User: The target is a DUF2188 domain-containing protein from Streptomyces.

Target sequence: MFGKKKRAVDAYDLEVTLRGKDGKTFTERASALDVDGCGQDGVAGAVAKEALERNPGAKHVRTVSKRTGNRGDR

Starting nanobody, numbered sequentially along the chain: QVQLQESGGGLVQAGGSLRLSCKASGIILRDYRTTWYRQAPGKERELVALIVGNVAINTVDSVKGRFTISRDNVQNTVYLEMNNLKPEDTAVYYCNARRRGSDDDYWGQGTQVTVSS

Predicted structure:
């Protein structure tokens, strides 16, 4: 049987806390897969950067990340 | 000339699966932030998932654990694997490619996904 072998990748749940233009803090949740092994800090940085891009004028307060497992193609 | 071509949509029953493809020509998707958006009739376009560099990100709670974005650099194609589909996932799905620090903003024509109950 011919098929593509899937590679396992680390999975994370993340919470990014931002401060909006109005001075109020808020949290956005995300999940992420580390497709090419950039590590937990690399994943957290990428997720926070994308959260900031979705929220113009916001400032980063913190990112909390937790490895949730190892996924095949996830 | 840059083209993004979506495929893989169609009619599927609730609980089913589809894999959408976004094949690019004229650019190398590895260098781009590639995003799947969806838009249902009468609703605003919604960001579903994106892949940038080595990270695939889901930000919509209702699709968490069901949708997975991935990239095949050899085929220059980004995928959206959609499992356990629900009628509320019915929409036109669009592929978008952008690069930071650039005016590049490329869109495909969209592919319809219809999930019946």
């Amino acid at each position: 049987m011919f098929g593509k072998k899937k590679r396992a990748v680390d999975a994370y749940d993340l919470e990014v806390t931002l401060r909006g233009k109005d001075g109020k803090t808020f949290t956005e949740r995300a999940s992420a897969l580390d497709v090419d092994g950039c590590g937990q800090d690399g994943v957290a940085g990428a997720v926070a950067k994308e959260a900031l891009e979705r929220n113009p004028g916001a400032k980063h307060v913190r990112t909390v990340s937790k490895r949730t497992g190892n996924r095949g193609d996830r | 000339q840059v083209q993004l071509q979506e495929s893989g949509g169609g009619l599927v029953q609730a609980g089913g699966s589809l894999r959408l493809s976004c094949k690019a020509s004229g650019i190398i998707l590895r260098d781009y932030r590639t995003t799947w958006y969806r838009q249902a009739p009468g609703k605003e376009r919604e960001l579903v998932a994106l892949i940038v560099g080595n990270v695939a990100i889901n930000t919509v709670d209702s699709v968490k654990g069901r949708f997975t974005i991935s990239r095949d650099n050899v085929q220059n194609t980004v995928y959206l694997e959609m499992n356990n589909l629900k009628p509320e996932d019915t929409a036109v799905y669009y592929c978008n490619a952008r690069r930071r620090g650039s005016d590049d903003d490329y869109w495909g024509q969209g592919t319809q996904v219809t999930v019946s109950s």

Model: All structures and binding outcomes here are computed predictions, not experimental measurements.

User: What do I51L and I57L do together in the nanobody's CDR2?

Model: The variant comes out far behind the starting design in the prediction. Originally, I57 rests against target V47 and E50, while I51 has no stable contact. With both leucines, the nanobody cannot be placed reliably on the target, and neither substitution can be blamed alone.

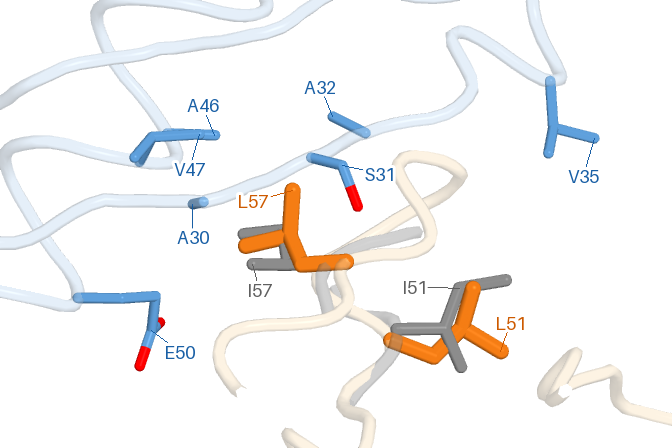
I51L and I57L near target A32, V35, V47 and E50, with old side chains gray, new ones orange and target residues blue. Each close-up shows one of several predicted models, with close polar atoms joined by dashes; the text goes by what most predictions agree on, which may be fewer bonds.

User: What about T59A, also in CDR2?

Model: It is predicted to be harmful. T59 only grazes target R29, A30 and R54, yet alanine leaves the binding arrangement uncertain. Such light contacts do not explain the loss.

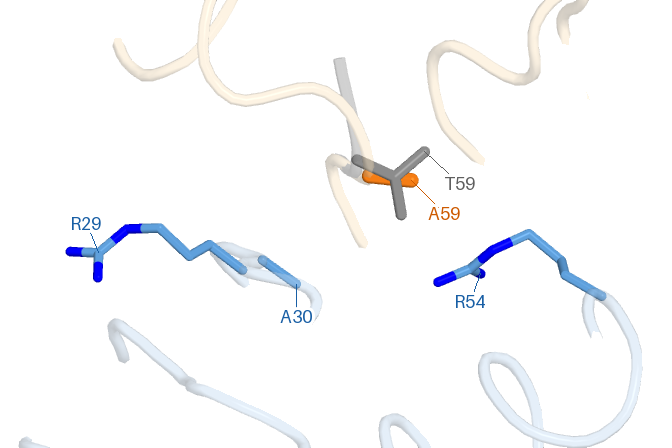
T59A beside target R29, A30 and R54.

User: How do V55I and N58H fare in that loop?

Model: They bring a predicted gain, and this variant becomes the running best. V55 lies against target V43 and A46, whereas the longer I55 meets C38 and V43. H58 keeps the backbone hydrogen bond to target S31 and adds packing against L33. Nanobody N54 also gains a hydrogen bond to target D36. Better nonpolar contact may help, but the substitutions' effects are not separated.

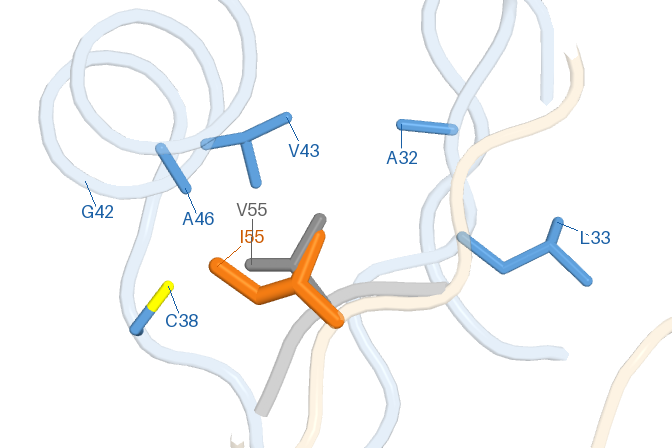
V55I among target L33, C38, V43 and A46.

User: With those carried forward, what does I57Y do?

Model: It is predicted to weaken binding greatly. I57 sits against V47 in the target's helix, and tyrosine yields no dependable model of the complex. Its large, flat ring may not fit the space isoleucine occupies.

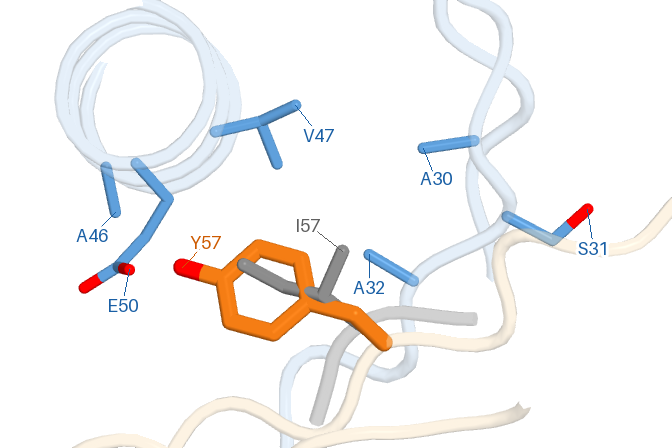
I57Y near target A32, A46, V47 and E50.

User: And two lysines in CDR2, L50K and A56K?

Model: The pair is computed to be strongly unfavorable. K50 retains leucine's packing against target E50 and adds a salt bridge to it, but lies near the target's positive R54. K56 keeps the backbone bond to target L33 and presses against L33 and V35. Nanobody N54 and K64 gain contacts with target V35 and S31, respectively. Repulsion, or the cost of placing charge beside nonpolar residues, may outweigh these additions.

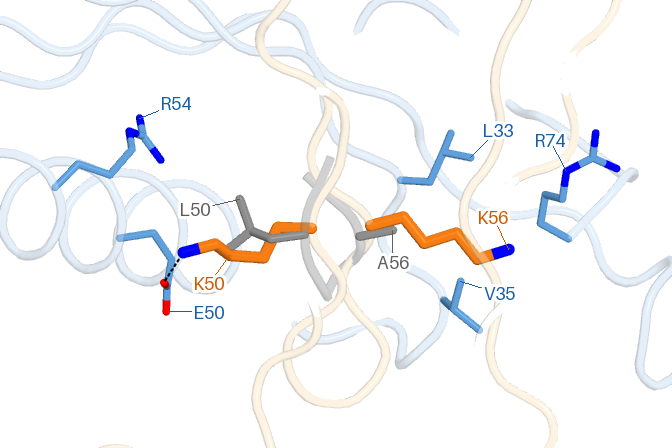
L50K and A56K with target L33, V35, E50 and R54.

User: What happens with I57D and T59V?

Model: There is a large predicted loss, with no trustworthy placement of the nanobody. Aspartate puts a charge where I57 meets the target's nonpolar V47, which is plausibly costly. Valine also removes the hydroxyl of the lightly contacting T59, so the cause may be shared.

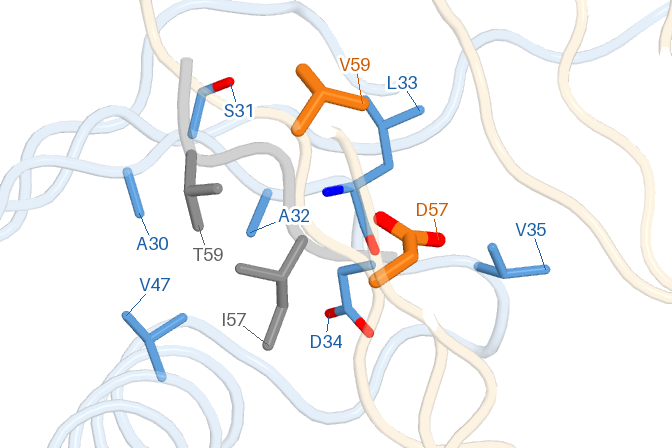
I57D and T59V laid onto the earlier design's pose, near target S31, L33 and V47.

User: How does I57L do by itself?

Model: It comes out far behind in the prediction. Leucine is as nonpolar as isoleucine, yet the defined contact with target V47 gives way to an uncertain complex. This suggests that side-chain shape matters here, including isoleucine's branch close to the backbone.

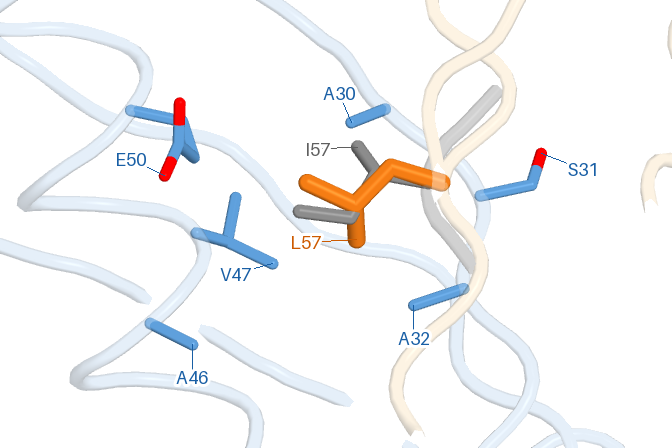
I57L beside target A32, A46, V47 and E50.

User: What about R33Q in CDR1, together with I57N?

Model: This variant is predicted to be very harmful, and its binding geometry is unresolved. Glutamine lacks the charge behind R33's salt bridges to target E50 and E53, while polar asparagine seems a poor partner for target V47. Either could contribute.

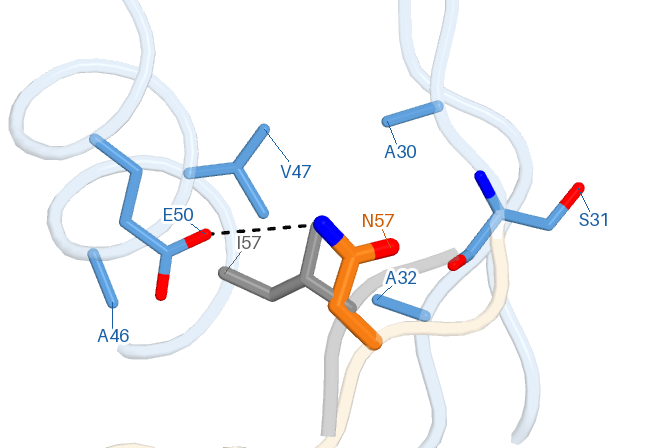
I57N near target A32, A46, V47 and E50.

User: What is the effect of A56Y?

Model: Binding is predicted to weaken sharply. A56 forms a backbone hydrogen bond with L33 on a target strand, and with tyrosine no convincing arrangement emerges. A small side chain may suit this spot, which would also fit the variant containing A56K.

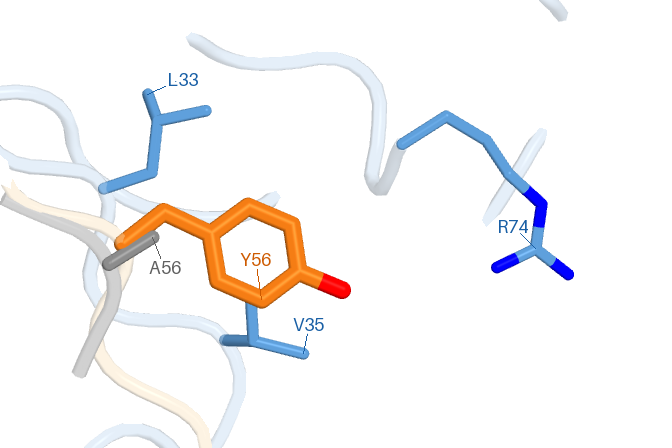
A56Y with target L33, V35 and R74.

User: And R33K?

Model: It is predicted to be helpful and joins the running best. Lysine preserves both of arginine's salt bridges, to target E50 and E53, and also packs against E50. Its slimmer, flexible chain may settle more closely onto this acidic patch of helix.

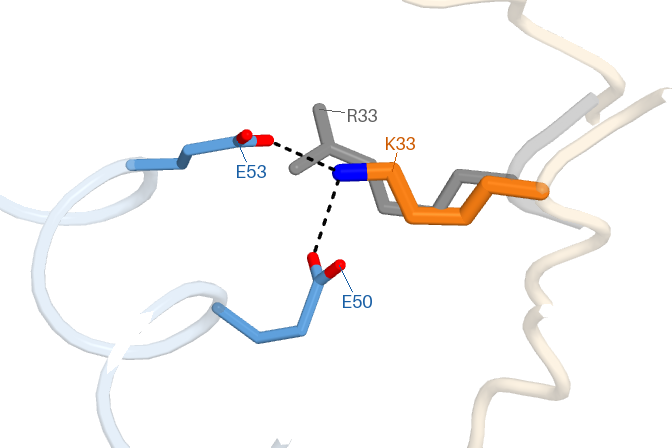
R33K facing target E50 and E53.

User: Back in CDR2, what does N54G do?

Model: This substitution is computed to be favorable and is carried forward. N54 has a backbone bond to target V35, touches V35 and D36, and hydrogen-bonds to D36. Glycine gives up the side-chain contacts but bonds backbone to backbone with both residues. Its freedom to adopt unusual backbone angles probably lets it follow the target's loop more closely.

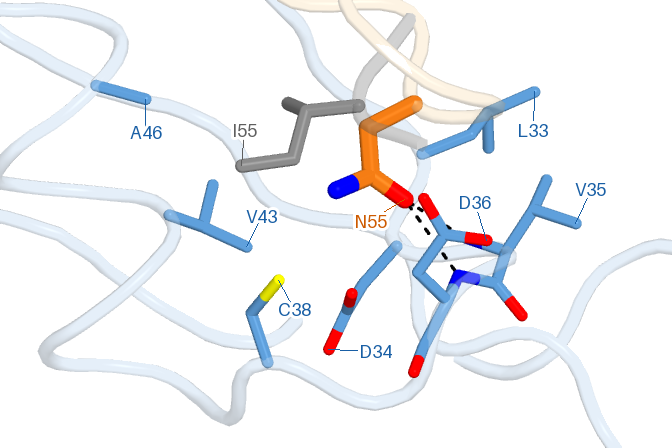
N54G beside target V35 and D36.

User: How do I55N and T59I compare with that running best?

Model: They come out far behind in the prediction. Position 55 leaves target C38 to lie against D34 and D36, hydrogen-bonding to the backbone of V35 and D36. Unlike the lightly touching threonine, I59 bonds to the backbone of target S31 and contacts L33. Target L33 also gains packing from nanobody A56 and loses it from H58. CDR2 appears to shift along the target's strand, perhaps sacrificing a nonpolar anchor.

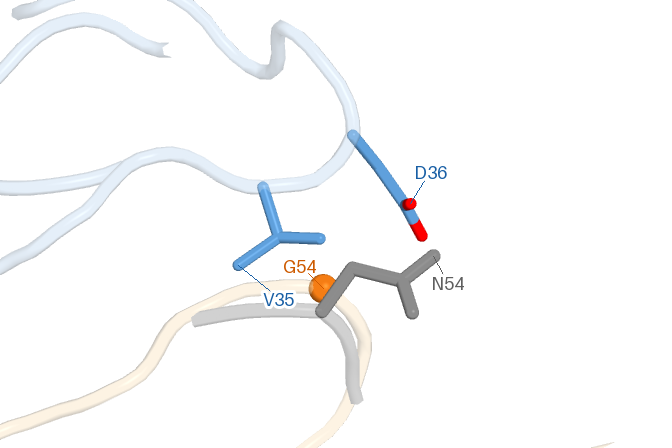
I55N among target D34, V35, D36, C38 and V43.

User: What about G54A with R100K in CDR3?

Model: Together they give a predicted loss. A54 touches target V35 and D36 but loses the backbone bond to D36. K100 loses arginine's salt bridge to target E53 and its packing against K49, while staying near that residue's like charge. Either change could be responsible.

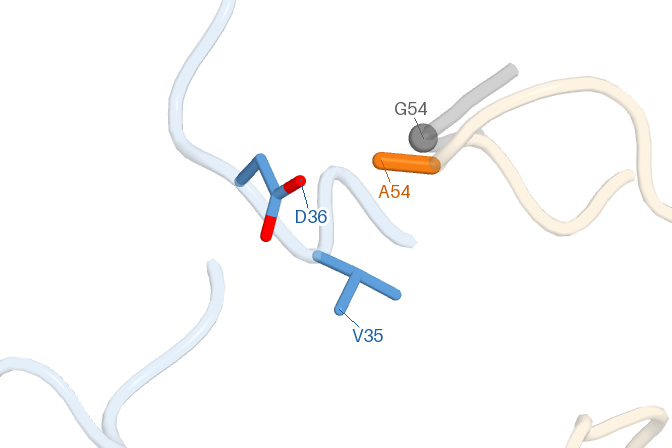
G54A next to target V35 and D36.

User: What does H58Q do?

Model: It is predicted to be harmless but no better, so H58 stays. Glutamine retains the backbone bond to target S31 and adds another hydrogen bond to it. That addition may merely replace a bond to water.

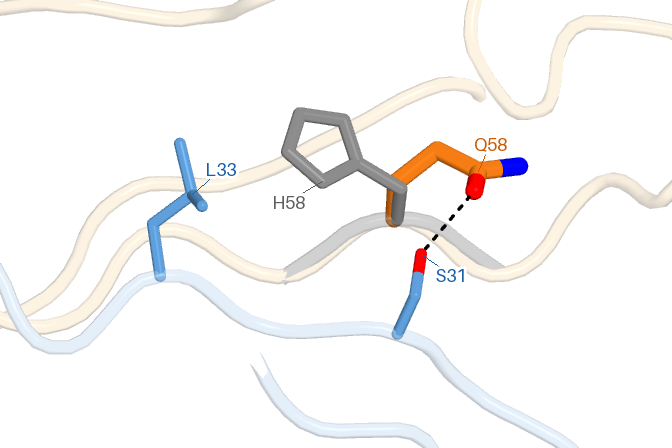
H58Q with target S31 and L33.

User: And R100Q?

Model: The prediction is essentially unchanged, and R100 stays. Glutamine loses the salt bridge to target E53 and only brushes K49, but also removes the repulsion with K49, so these effects may cancel. Elsewhere, nanobody T68 gains a hydrogen bond to target R71.

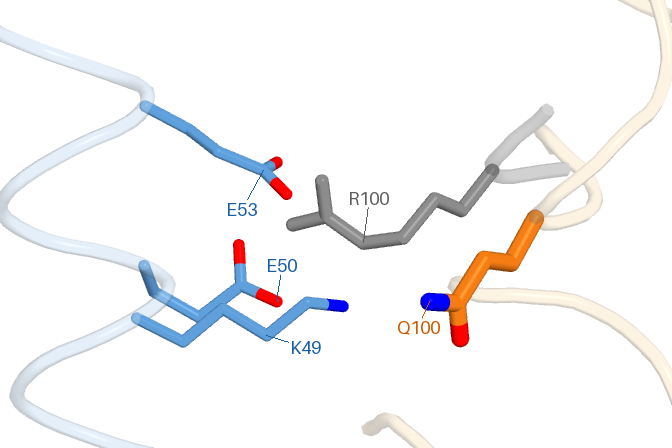
R100Q near target K49, E50 and E53.

User: How do G53K and G54N fare in CDR2?

Model: They are computed to be unfavorable. G53 skims target D36, and K53 finds no lasting partner. N54 recovers its earlier contacts with target V35 and D36 at the expense of glycine's backbone-to-backbone bond with D36. Nanobody T68 again bonds to target R71. Undoing N54G could account for the loss, leaving the lysine's role unclear.

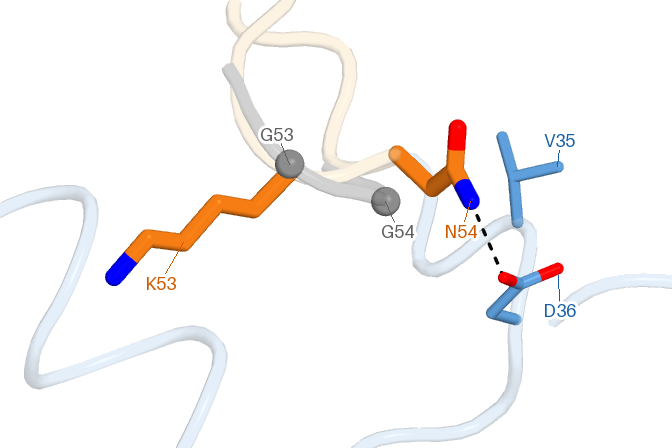
G53K and G54N beside target V35 and D36.

User: What does G54A do alone?

Model: It is predicted to weaken binding, even without R100K. Alanine keeps the backbone bond to target V35 but trades the one to D36 for simple packing. As with asparagine, having a side chain here seems to hinder backbone pairing.

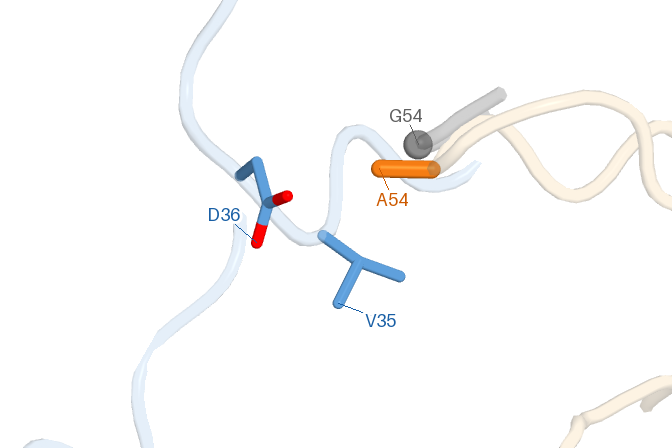
G54A with target V35 and D36.

User: And H58L?

Model: It comes out level in the prediction, so the running best is unchanged. Leucine makes the same backbone bond to target S31 as histidine and glutamine, suggesting that this bond matters more than the side chain.

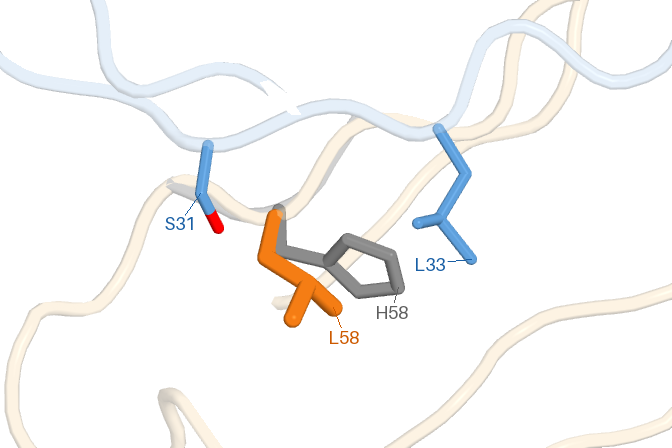
H58L beside target S31 and L33.

User: Which design is best overall, and what does this target want from a binder?

Model: The best carries R33K, N54G, V55I and N58H. It comes out far ahead of the start in the prediction, with a confidently modelled interface.

Its sequence: QVQLQESGGGLVQAGGSLRLSCKASGIILRDYKTTWYRQAPGKERELVALIVGGIAIHTVDSVKGRFTISRDNVQNTVYLEMNNLKPEDTAVYYCNARRRGSDDDYWGQGTQVTVSS

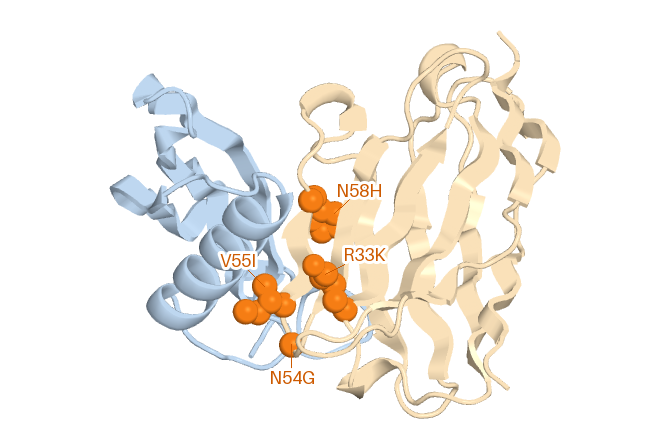
The final complex, with the target pale blue, the nanobody pale orange and side chains that differ from the start as orange spheres.

The predictions favor a CDR2 that pairs its backbone with the target's strand and adjoining loop: nanobody position 58 with target S31, 56 with L33, and 54 with V35 and D36. Glycine is preferred at 54 and small alanine at 56, while 58 accepts histidine, glutamine or leucine. Nonpolar packing comes from nanobody I57 against target V47 and I55 against target C38 and V43, although V55I is never assessed alone.

They also favor a positive residue at 33, lysine over arginine, facing target E50 and E53, with nanobody L50 resting against E50. Framework K64 retains a salt bridge to target D13, and nanobody position 100 tolerates arginine or glutamine.

The predictions argue against replacing I57, even with leucine, adding bulk at 54 or 56, or trimming T59 to alanine. Lysine at 50 and asparagine at 55 are also suspect, though each appears only in a paired substitution. In those variants, new salt bridges or hydrogen bonds do not prevent a large predicted loss.